Designing an antibody Fv against an acyl carrier protein

The target is an acyl carrier protein from Pseudonocardiaceae: MTTMNDGGLDELRKWVLDKHPELEDIDLDLDIIDSRIVSSLEFISLLLFVEELRGEPLLSDDVQLESFRTLRMINDNFLVR

The starting antibody Fv is: VH: QVQLVQSGAEVKKPGSSVKVSCKASGGTDSSSVFSWVRQAPGQGLEWMGWIVLLDGRANYAQKFQGRVIITADESSNTAYMELNSLKSEDTAVYYCAKKEFYLEPIPDGDDERKQPIWGQGTMVTVSS VL: DIVLTQTPLSLPVSLGDQASISCRSSQSVVSSNGNDMLHWYLQKPGQSPKLLIYKASNRASGVPDRFSGSGSGTDFTLKISRVEAEDLGVYFCSQEITLVIWTFGAGTKLELK

Predicted starting complex, target first:
Amino acid sequence: MTTMNDGGLDELRKWVLDKHPELEDIDLDLDIIDSRIVSSLEFISLLLFVEELRGEPLLSDDVQLESFRTLRMINDNFLVR
Amino acid sequence: QVQLVQSGAEVKKPGSSVKVSCKASGGTDSSSVFSWVRQAPGQGLEWMGWIVLLDGRANYAQKFQGRVIITADESSNTAYMELNSLKSEDTAVYYCAKKEFYLEPIPDGDDERKQPIWGQGTMVTVSS
Amino acid sequence: DIVLTQTPLSLPVSLGDQASISCRSSQSVVSSNGNDMLHWYLQKPGQSPKLLIYKASNRASGVPDRFSGSGSGTDFTLKISRVEAEDLGVYFCSQEITLVIWTFGAGTKLELK
Repeated sequence: MTTMNDGGLDELRKWVLDKHPELEDIDLDLDIIDSRIVSSLEFISLLLFVEELRGEPLLSDDVQLESFRTLRMINDNFLVR
Repeated sequence: QVQLVQSGAEVKKPGSSVKVSCKASGGTDSSSVFSWVRQAPGQGLEWMGWIVLLDGRANYAQKFQGRVIITADESSNTAYMELNSLKSEDTAVYYCAKKEFYLEPIPDGDDERKQPIWGQGTMVTVSS
Repeated sequence: DIVLTQTPLSLPVSLGDQASISCRSSQSVVSSNGNDMLHWYLQKPGQSPKLLIYKASNRASGVPDRFSGSGSGTDFTLKISRVEAEDLGVYFCSQEITLVIWTFGAGTKLELK
């Protein structure tokens, strides 16, 4: 893991926690899809937020659920250079 | 099996506004983005903008920035496109198209489902 | 911004002719999986566009095998091996390499001589 993208990962964590005021924190390795922290209806919203954090587009054919299951995976796959 | 049904044809005067609706049936268990595309008589397809159904985030083509407002009502699974300050050049068929983003893996033979589904189009005629 | 340039804009044919329509993208539309995110639509008068070919070369359901797509990267071709009356209309290429933006070529009108 790298600390160079802590800002992006922190923004992801905040984005999730803002939607879940009952949570004090969230484990980076929690499956946010299976736990329903992010619902099926919210998936495109997550993808667009990740684009915003990246500063560049996601490729539509490369977006797979398995790459978005945890905050750590999202950070490692899309936010770290 | 997603179907998009658009509101009926409209005749408008220059300077007025039009609001076209696009209601989707089916596909309510997935993320959706609605796009609006228009086609003037004898012309090609012109993208106008998109909206995320759930959270209402929208983006507009530069040509339409300031004149187009795209909204959505997630409870009725309906998107709307409003075009203001109409001119005769705005005479066109207005299409909505919907793309869904699935959480479940789609078998290779079903890649076709990833493609947008189109509404039937709404003719808007602007005449002086 | 990705621009799709179709040629020709008008293609007069006789029934039974072969037809070939070109689409050039200003930027690569290849995904990291090697898929060309370039699609072809046919629009008949008074109808919405109907999908013919997706991902450069895959025929959509119900599309006859006289339609074929080819090409990669930035240069793509739609071919009709033997034009029938039902094939007349306007053909559009379309791309969706990124999530929410898709763009269209200006269209090629396939029409009788």

Residues are numbered sequentially along each chain, and the binder's are marked heavy or light. The target site includes a largely hydrophobic helix from Ser40 to Glu52 and a stretch from Pro57 to Leu65 that carries the acidic Asp61 and Asp62. At the start, the heavy chain mainly covers the helix and the light chain the acidic stretch. Every structure and binding effect described here is computed, not measured. Each candidate is made from, and compared with, the incumbent, the best design so far.

1. What happens on changing light serine 32 to tyrosine, asparagine 33 to lysine and leucine 99 to arginine? Result: predicted affinity is far lower. Light Ser32 and Asn33 normally hydrogen-bond to target Asp62 and Asp61, while light Leu99 nestles among target residues including Leu47, Leu58 and Val63. A charge may suit that greasy patch poorly, but the candidate cannot be placed reliably, and no mutation is isolated.

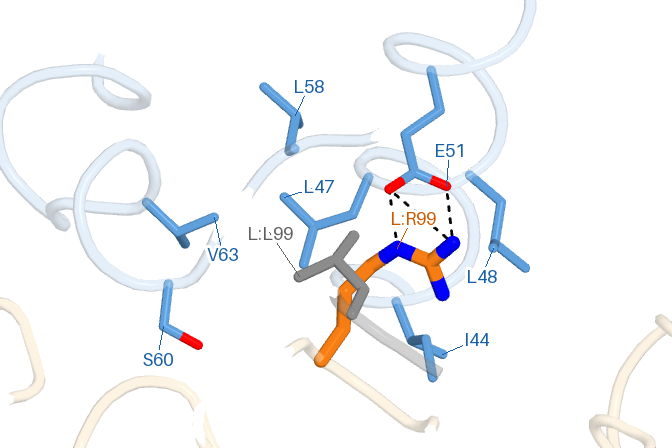
Light leucine 99 to arginine, with the old side chain gray, the new orange, and target residues including Leu47, Glu51, Leu58 and Val63 blue. Here and below, any dashes link polar atoms that lie close in one sampled model; the text follows the consensus of the predictions, so the two can differ.

2. What about heavy aspartate 29 to phenylalanine, heavy aspartate 55 to glutamate and light asparagine 33 to histidine? Result: predicted affinity is about the same, and the incumbent stays. Heavy position 29 loses its backbone hydrogen bond to target Ser40, while heavy Glu55 preserves the bond to target Ser45. Light His33 still bonds to the backbone of target Asp61, trading the side-chain bond for contact with target Gln64. Gains and losses may cancel.

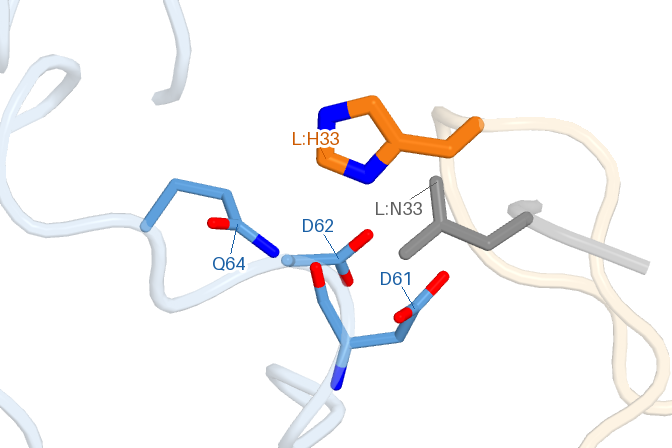
Light asparagine 33 to histidine, beside target Asp61, Asp62 and Gln64.

3. How does the design fare with heavy serine 31 to aspartate, heavy tryptophan 50 to arginine and light threonine 98 to arginine? Result: it is predicted to bind worse. In the incumbent, heavy Ser31 hydrogen-bonds to backbone at the start of the target helix, heavy Trp50 rests on target Leu48, and light Thr98 meets target Pro57. Charges may disturb these contacts, though no dependable structure shows how.

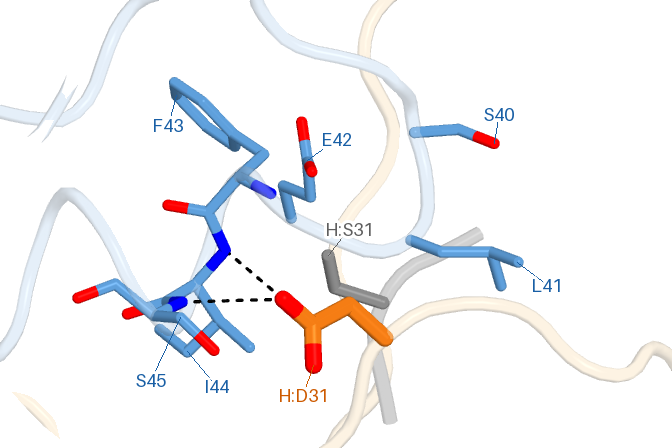
Heavy serine 31 to aspartate, with target Ser40 through Ser45.

4. What does light asparagine 35 to arginine do alone? Result: predicted affinity hardly moves, so the mutation is dropped. A hydrogen bond to target Asp61 becomes a salt bridge. That aspartate already pairs with light Lys55, so another positive charge may add little.

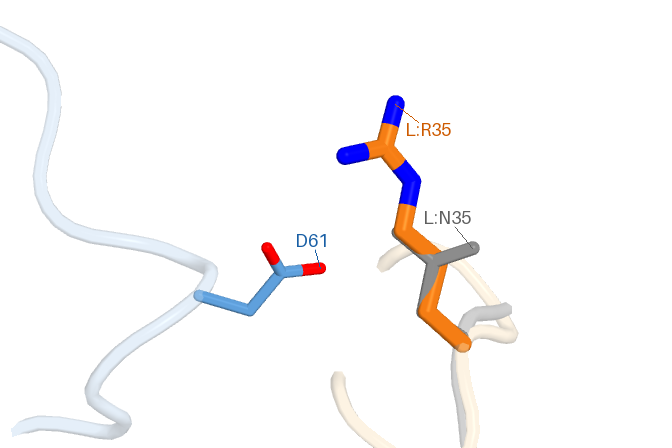
Light asparagine 35 to arginine, next to target Asp61.

5. And heavy glutamine 115 to phenylalanine, in CDR-H3? Result: the candidate is predicted to bind about as well as the incumbent, which remains. Neither side chain keeps contact with the target, so the ring presumably has no surface there to bury.

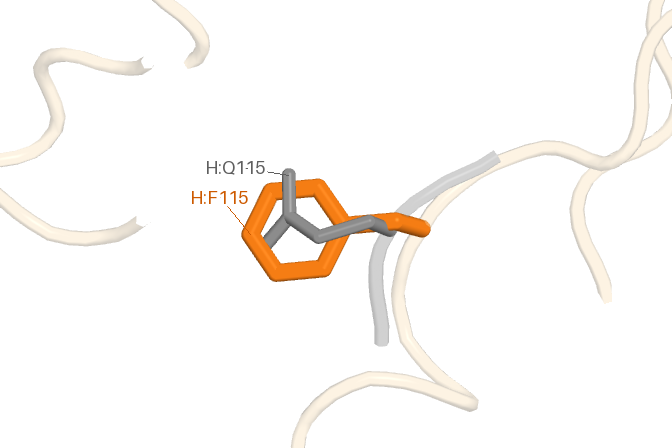
Heavy glutamine 115 to phenylalanine, with no target residue near enough to draw.

6. What follows from heavy leucine 54 to phenylalanine, light isoleucine 97 to valine and light valine 100 to tyrosine? Result: predicted affinity is similar, and none is kept. Heavy Phe54 lies against target Leu41 and Glu42, just as leucine does. Light Tyr100 reaches target Ile44, but the shorter light Val97 lets go of target Leu59, perhaps an even trade.

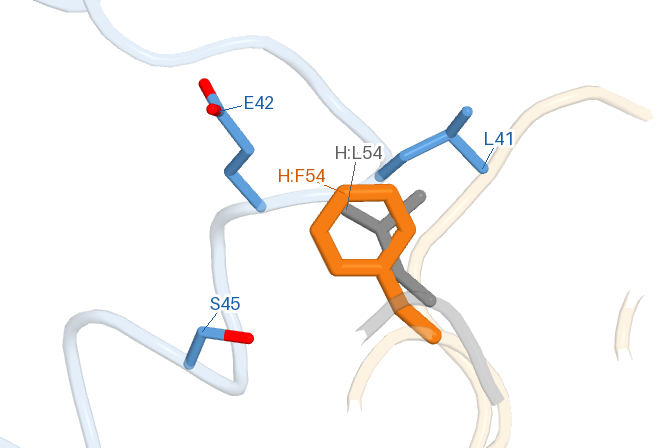
Heavy leucine 54 to phenylalanine, near target Leu41, Glu42 and Ser45.

7. How do heavy serine 32 to proline, heavy valine 52 to glycine and light valine 100 to isoleucine work out? Result: predicted affinity is lower. Target Ile44 ordinarily sits against heavy Val52 and grazes heavy Ser32, while light Val100 has no lasting contact. Glycine removes a hydrophobic side chain and proline restricts the backbone. Either could matter, but the candidate's placement is uncertain.

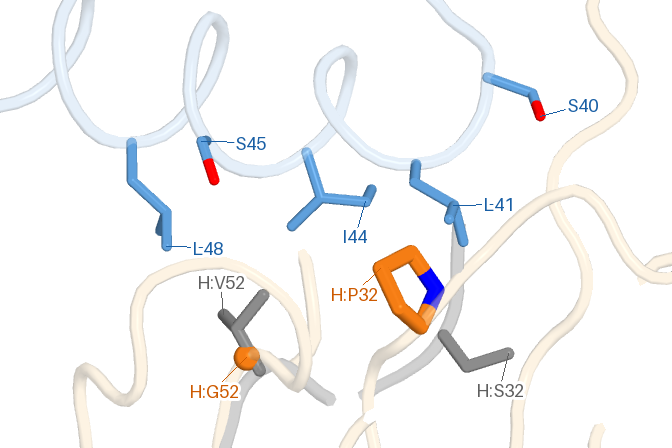
Heavy serine 32 to proline and valine 52 to glycine, around target Leu41, Ile44 and Leu48.

8. What comes of heavy threonine 28 to asparagine, serine 31 to tryptophan and phenylalanine 101 to tyrosine? Result: this candidate is predicted to bind worse. Beforehand, heavy Thr28 skims target Leu41, heavy Phe101 leans on target Ile44, and heavy Ser31 tucks against target Phe43 and Ile44. Tryptophan may be too bulky there, but with no trustworthy structure and several mutations together, that is a guess.

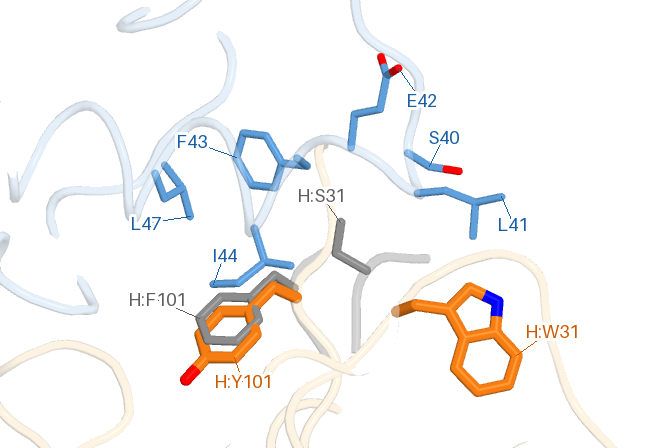
Heavy serine 31 to tryptophan and phenylalanine 101 to tyrosine, with target Ser40 through Ile44 and Leu47.

9. What about heavy aspartate 55 to asparagine, heavy leucine 103 to phenylalanine and light methionine 37 to asparagine? Result: predicted affinity is much lower. In the incumbent, heavy Leu103 fits among target Ile33, Ser40, Phe43 and Leu65, heavy Asp55 bonds to target Ser45, and light Met37 touches target Asp61. Phenylalanine might crowd leucine's niche, although no clear binding arrangement emerges and the other mutations could be responsible.

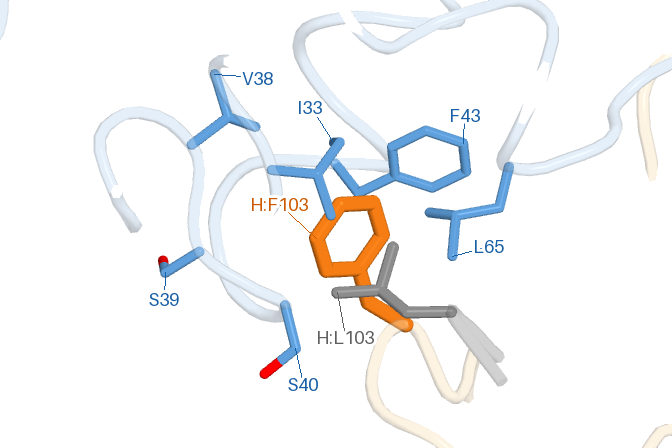
Heavy leucine 103 to phenylalanine, among target Ile33, Ser40, Phe43 and Leu65.

10. How does light methionine 37 to lysine compare? Result: predicted affinity is essentially unchanged, and methionine stays. The lysine forms a salt bridge with target Asp61 while light Lys55 loses its own, so one partner seems merely to replace another. A new salt bridge between heavy Arg57 and target Glu52 brings no evident net gain.

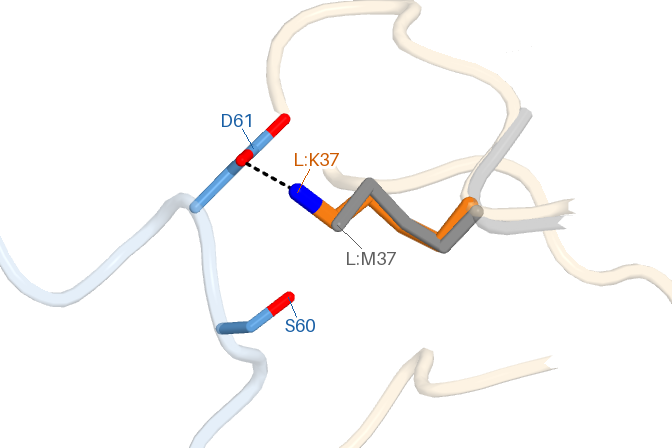
Light methionine 37 to lysine, beside target Ser60 and Asp61.

11. What is the effect of heavy leucine 54 to histidine, in CDR-H2? Result: predicted affinity is higher, and this becomes the incumbent. Histidine stays against target Leu41 but leaves target Glu42, and light Ile97 loses its packing against target Leu59. These losses do not explain the gain. Possibly a polar ring suits this partly acidic spot better than leucine or phenylalanine.

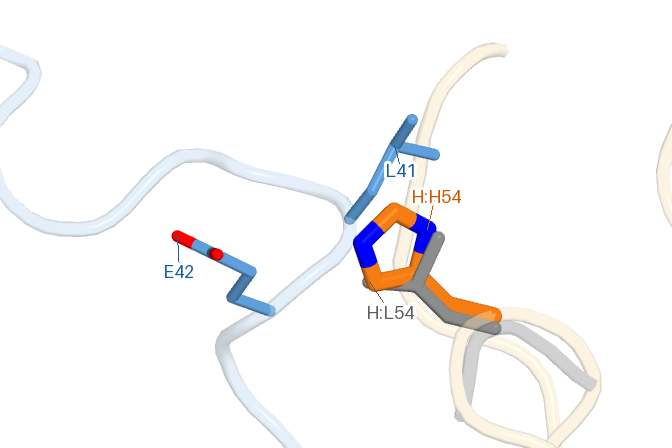
Heavy leucine 54 to histidine, with target Leu41 and Glu42.

12. What about heavy leucine 103 to histidine? Result: the candidate is predicted to bind about equally well, and leucine is retained. Histidine keeps contact with target Ile33, Ser40 and Phe43 but misses Leu65, suggesting that this niche tolerates some polarity in a side chain of similar size.

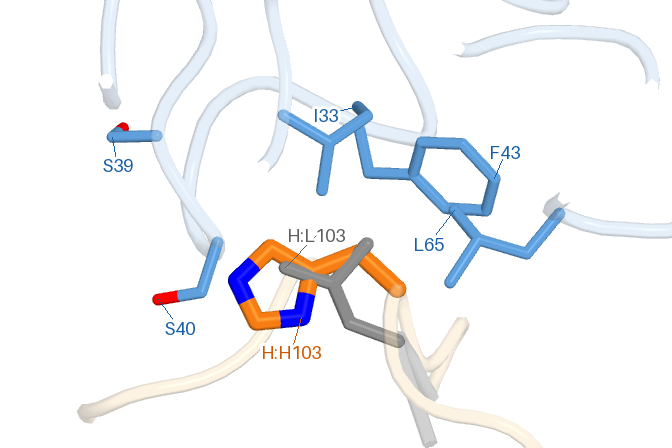
Heavy leucine 103 to histidine, among target Ile33, Ser40, Phe43 and Leu65.

13. What does light threonine 98 to valine do in CDR-L3? Result: predicted affinity stays level, and the incumbent stands. Valine has nearly threonine's shape and likewise rests on target Pro57. It gains a backbone hydrogen bond to target Ser60 as light Ile97 loses one. The threonine hydroxyl appears dispensable.

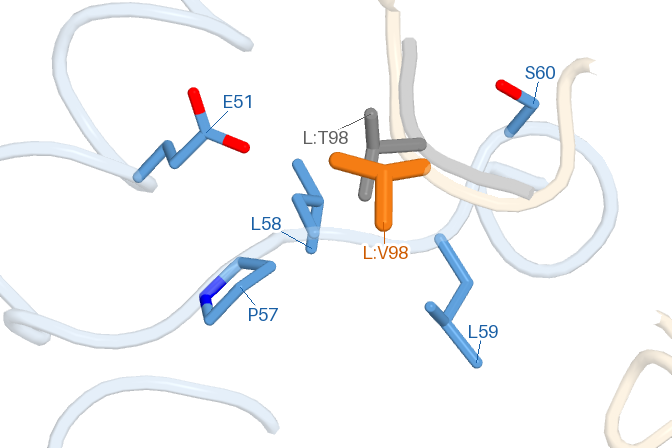
Light threonine 98 to valine, near target Glu51 and Pro57 through Ser60.

14. And light threonine 98 to serine? Result: the candidate is predicted to bind better and takes over, carrying heavy His54 with it. Serine only brushes target Pro57 and its surroundings, and light Glu96 and Ile97 give up backbone hydrogen bonds to target Ser60. Heavy Lys99 now bonds to that serine, and heavy Phe101 reaches target Leu47. Removing a methyl group may let the interface resettle, even though heavy Asp111 ends up near the like charge of target Asp61.

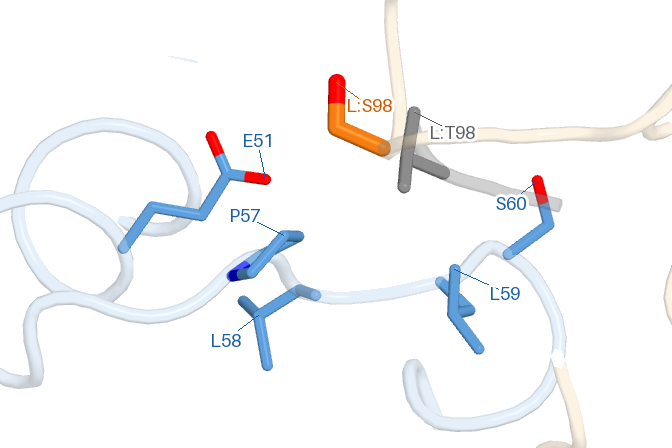
Light threonine 98 to serine, near target Glu51 and Pro57 through Ser60.

15. How do heavy threonine 28 to alanine, glutamate 100 to aspartate and lysine 114 to glutamine fare together? Result: predicted affinity is higher, and all three enter the incumbent. Heavy Gln114 touches target Ser60 as lysine does, but hydrogen-bonds to target Asp61 instead of the serine's backbone. Heavy Ala28 now grazes target Leu41, while heavy position 100 has no stable contact either way. The glutamine is a plausible contributor, but the credit cannot be divided.

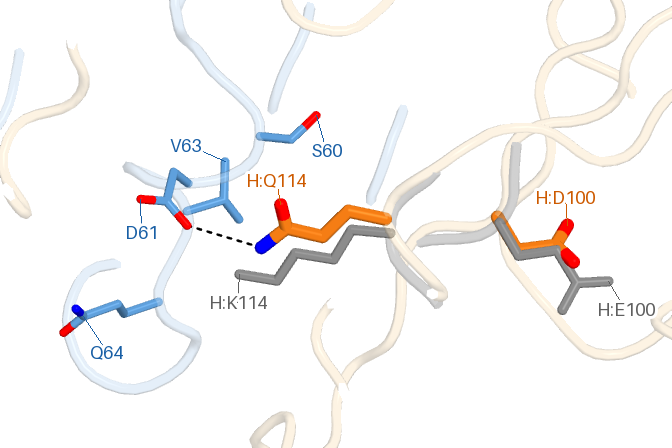
Heavy lysine 114 to glutamine and glutamate 100 to aspartate, with target Ser60, Asp61, Val63 and Gln64.

16. What happens with light serine 98 to isoleucine? Result: it is predicted to bind far worse. Isoleucine presses on target Pro57, and light-chain backbone bonds to target Ser60 return, while heavy Lys99 loses that serine and heavy Phe101 loses target Leu47. This largely reverses the shift in candidate 14. Threonine, valine and isoleucine all branch near the backbone, which may hold the loop in a less favorable arrangement.

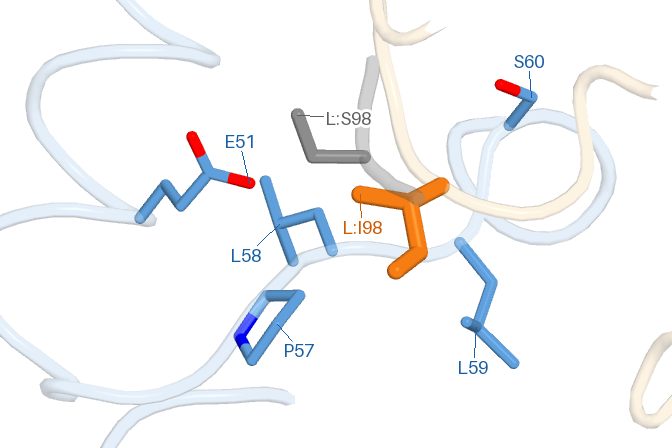
Light serine 98 to isoleucine, near target Glu51 and Pro57 through Ser60.

17. What follows from heavy lysine 99 to aspartate? Result: predicted affinity is far lower. The lysine donates a hydrogen bond to target Ser60, which a short, negative aspartate cannot do. Repulsion from neighboring target Asp61 may add to the cost, though the new complex is too uncertain to confirm it.

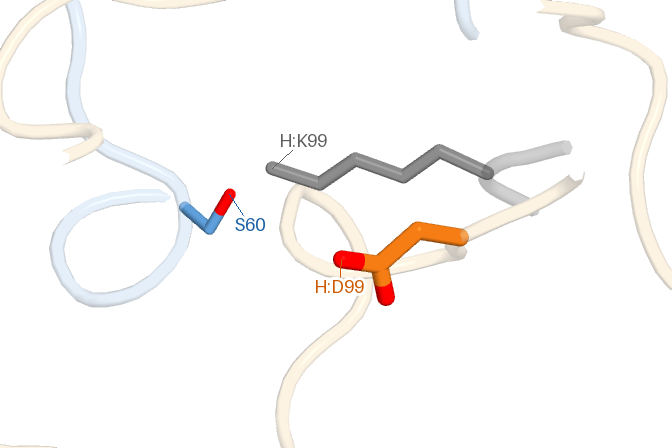
Heavy lysine 99 to aspartate, overlaid on the incumbent's pose beside target Ser60.

18. How does light isoleucine 97 to valine fare alone? Result: predicted affinity is about the same, leaving the incumbent in place. Both side chains only skim target Pro57 and Leu59, so the missing methyl group probably matters little.

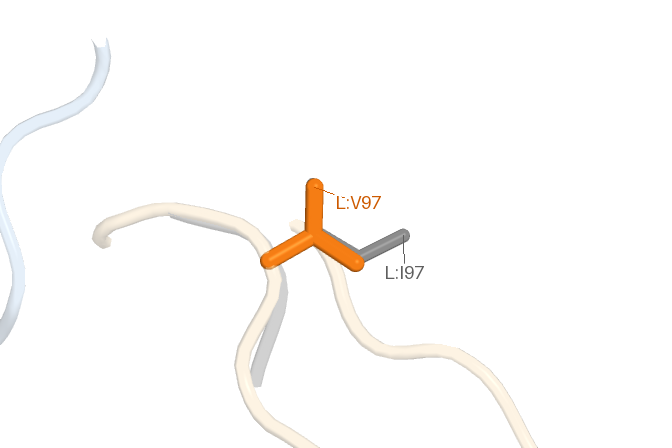
Light isoleucine 97 to valine, with no target residue close enough to show.

The best design overall is candidate 15: VH: QVQLVQSGAEVKKPGSSVKVSCKASGGADSSSVFSWVRQAPGQGLEWMGWIVLHDGRANYAQKFQGRVIITADESSNTAYMELNSLKSEDTAVYYCAKKDFYLEPIPDGDDERQQPIWGQGTMVTVSS VL: DIVLTQTPLSLPVSLGDQASISCRSSQSVVSSNGNDMLHWYLQKPGQSPKLLIYKASNRASGVPDRFSGSGSGTDFTLKISRVEAEDLGVYFCSQEISLVIWTFGAGTKLELK

It carries heavy Ala28, His54, Asp100 and Gln114 together with light Ser98. It is predicted to bind far better than the starting design, with moderate confidence in the modelled interface.

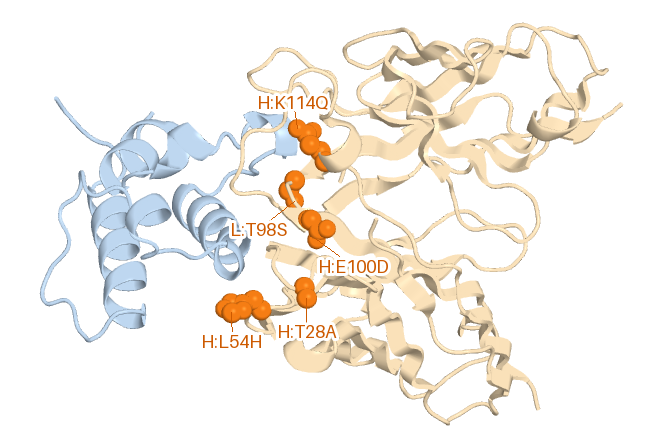
The whole final complex, with the target pale blue, the binder pale orange and the side chains that differ from the start as orange spheres.

What, then, does this target want from a binder? Along its helix, the predictions favor a small hydrogen-bonding residue at heavy 31 and hydrophobic cover for target Phe43, Ile44, Leu47 and Leu48, supplied by heavy Val33, Trp50, Phe101 and Leu103 and light Leu99. Histidine is preferred to leucine at heavy 54 and tolerated at heavy 103.

Around target Ser60, Asp61 and Asp62, the predictions favor polar partners: heavy Lys99, light Ser31, Ser32, Asn33, Asn35 and Lys55, and possibly heavy Gln114. Light 98 does best as a small, unbranched serine, while further positive charges beside target Asp61 bring no predicted gain.

The clearest things to avoid are aspartate at heavy 99 and isoleucine at light 98. Less certainly, since these mutations come in groups, the predictions also disfavor bulk or charge at heavy 31, arginine in the hydrophobic contacts at heavy 50 and light 99, and glycine at heavy 52.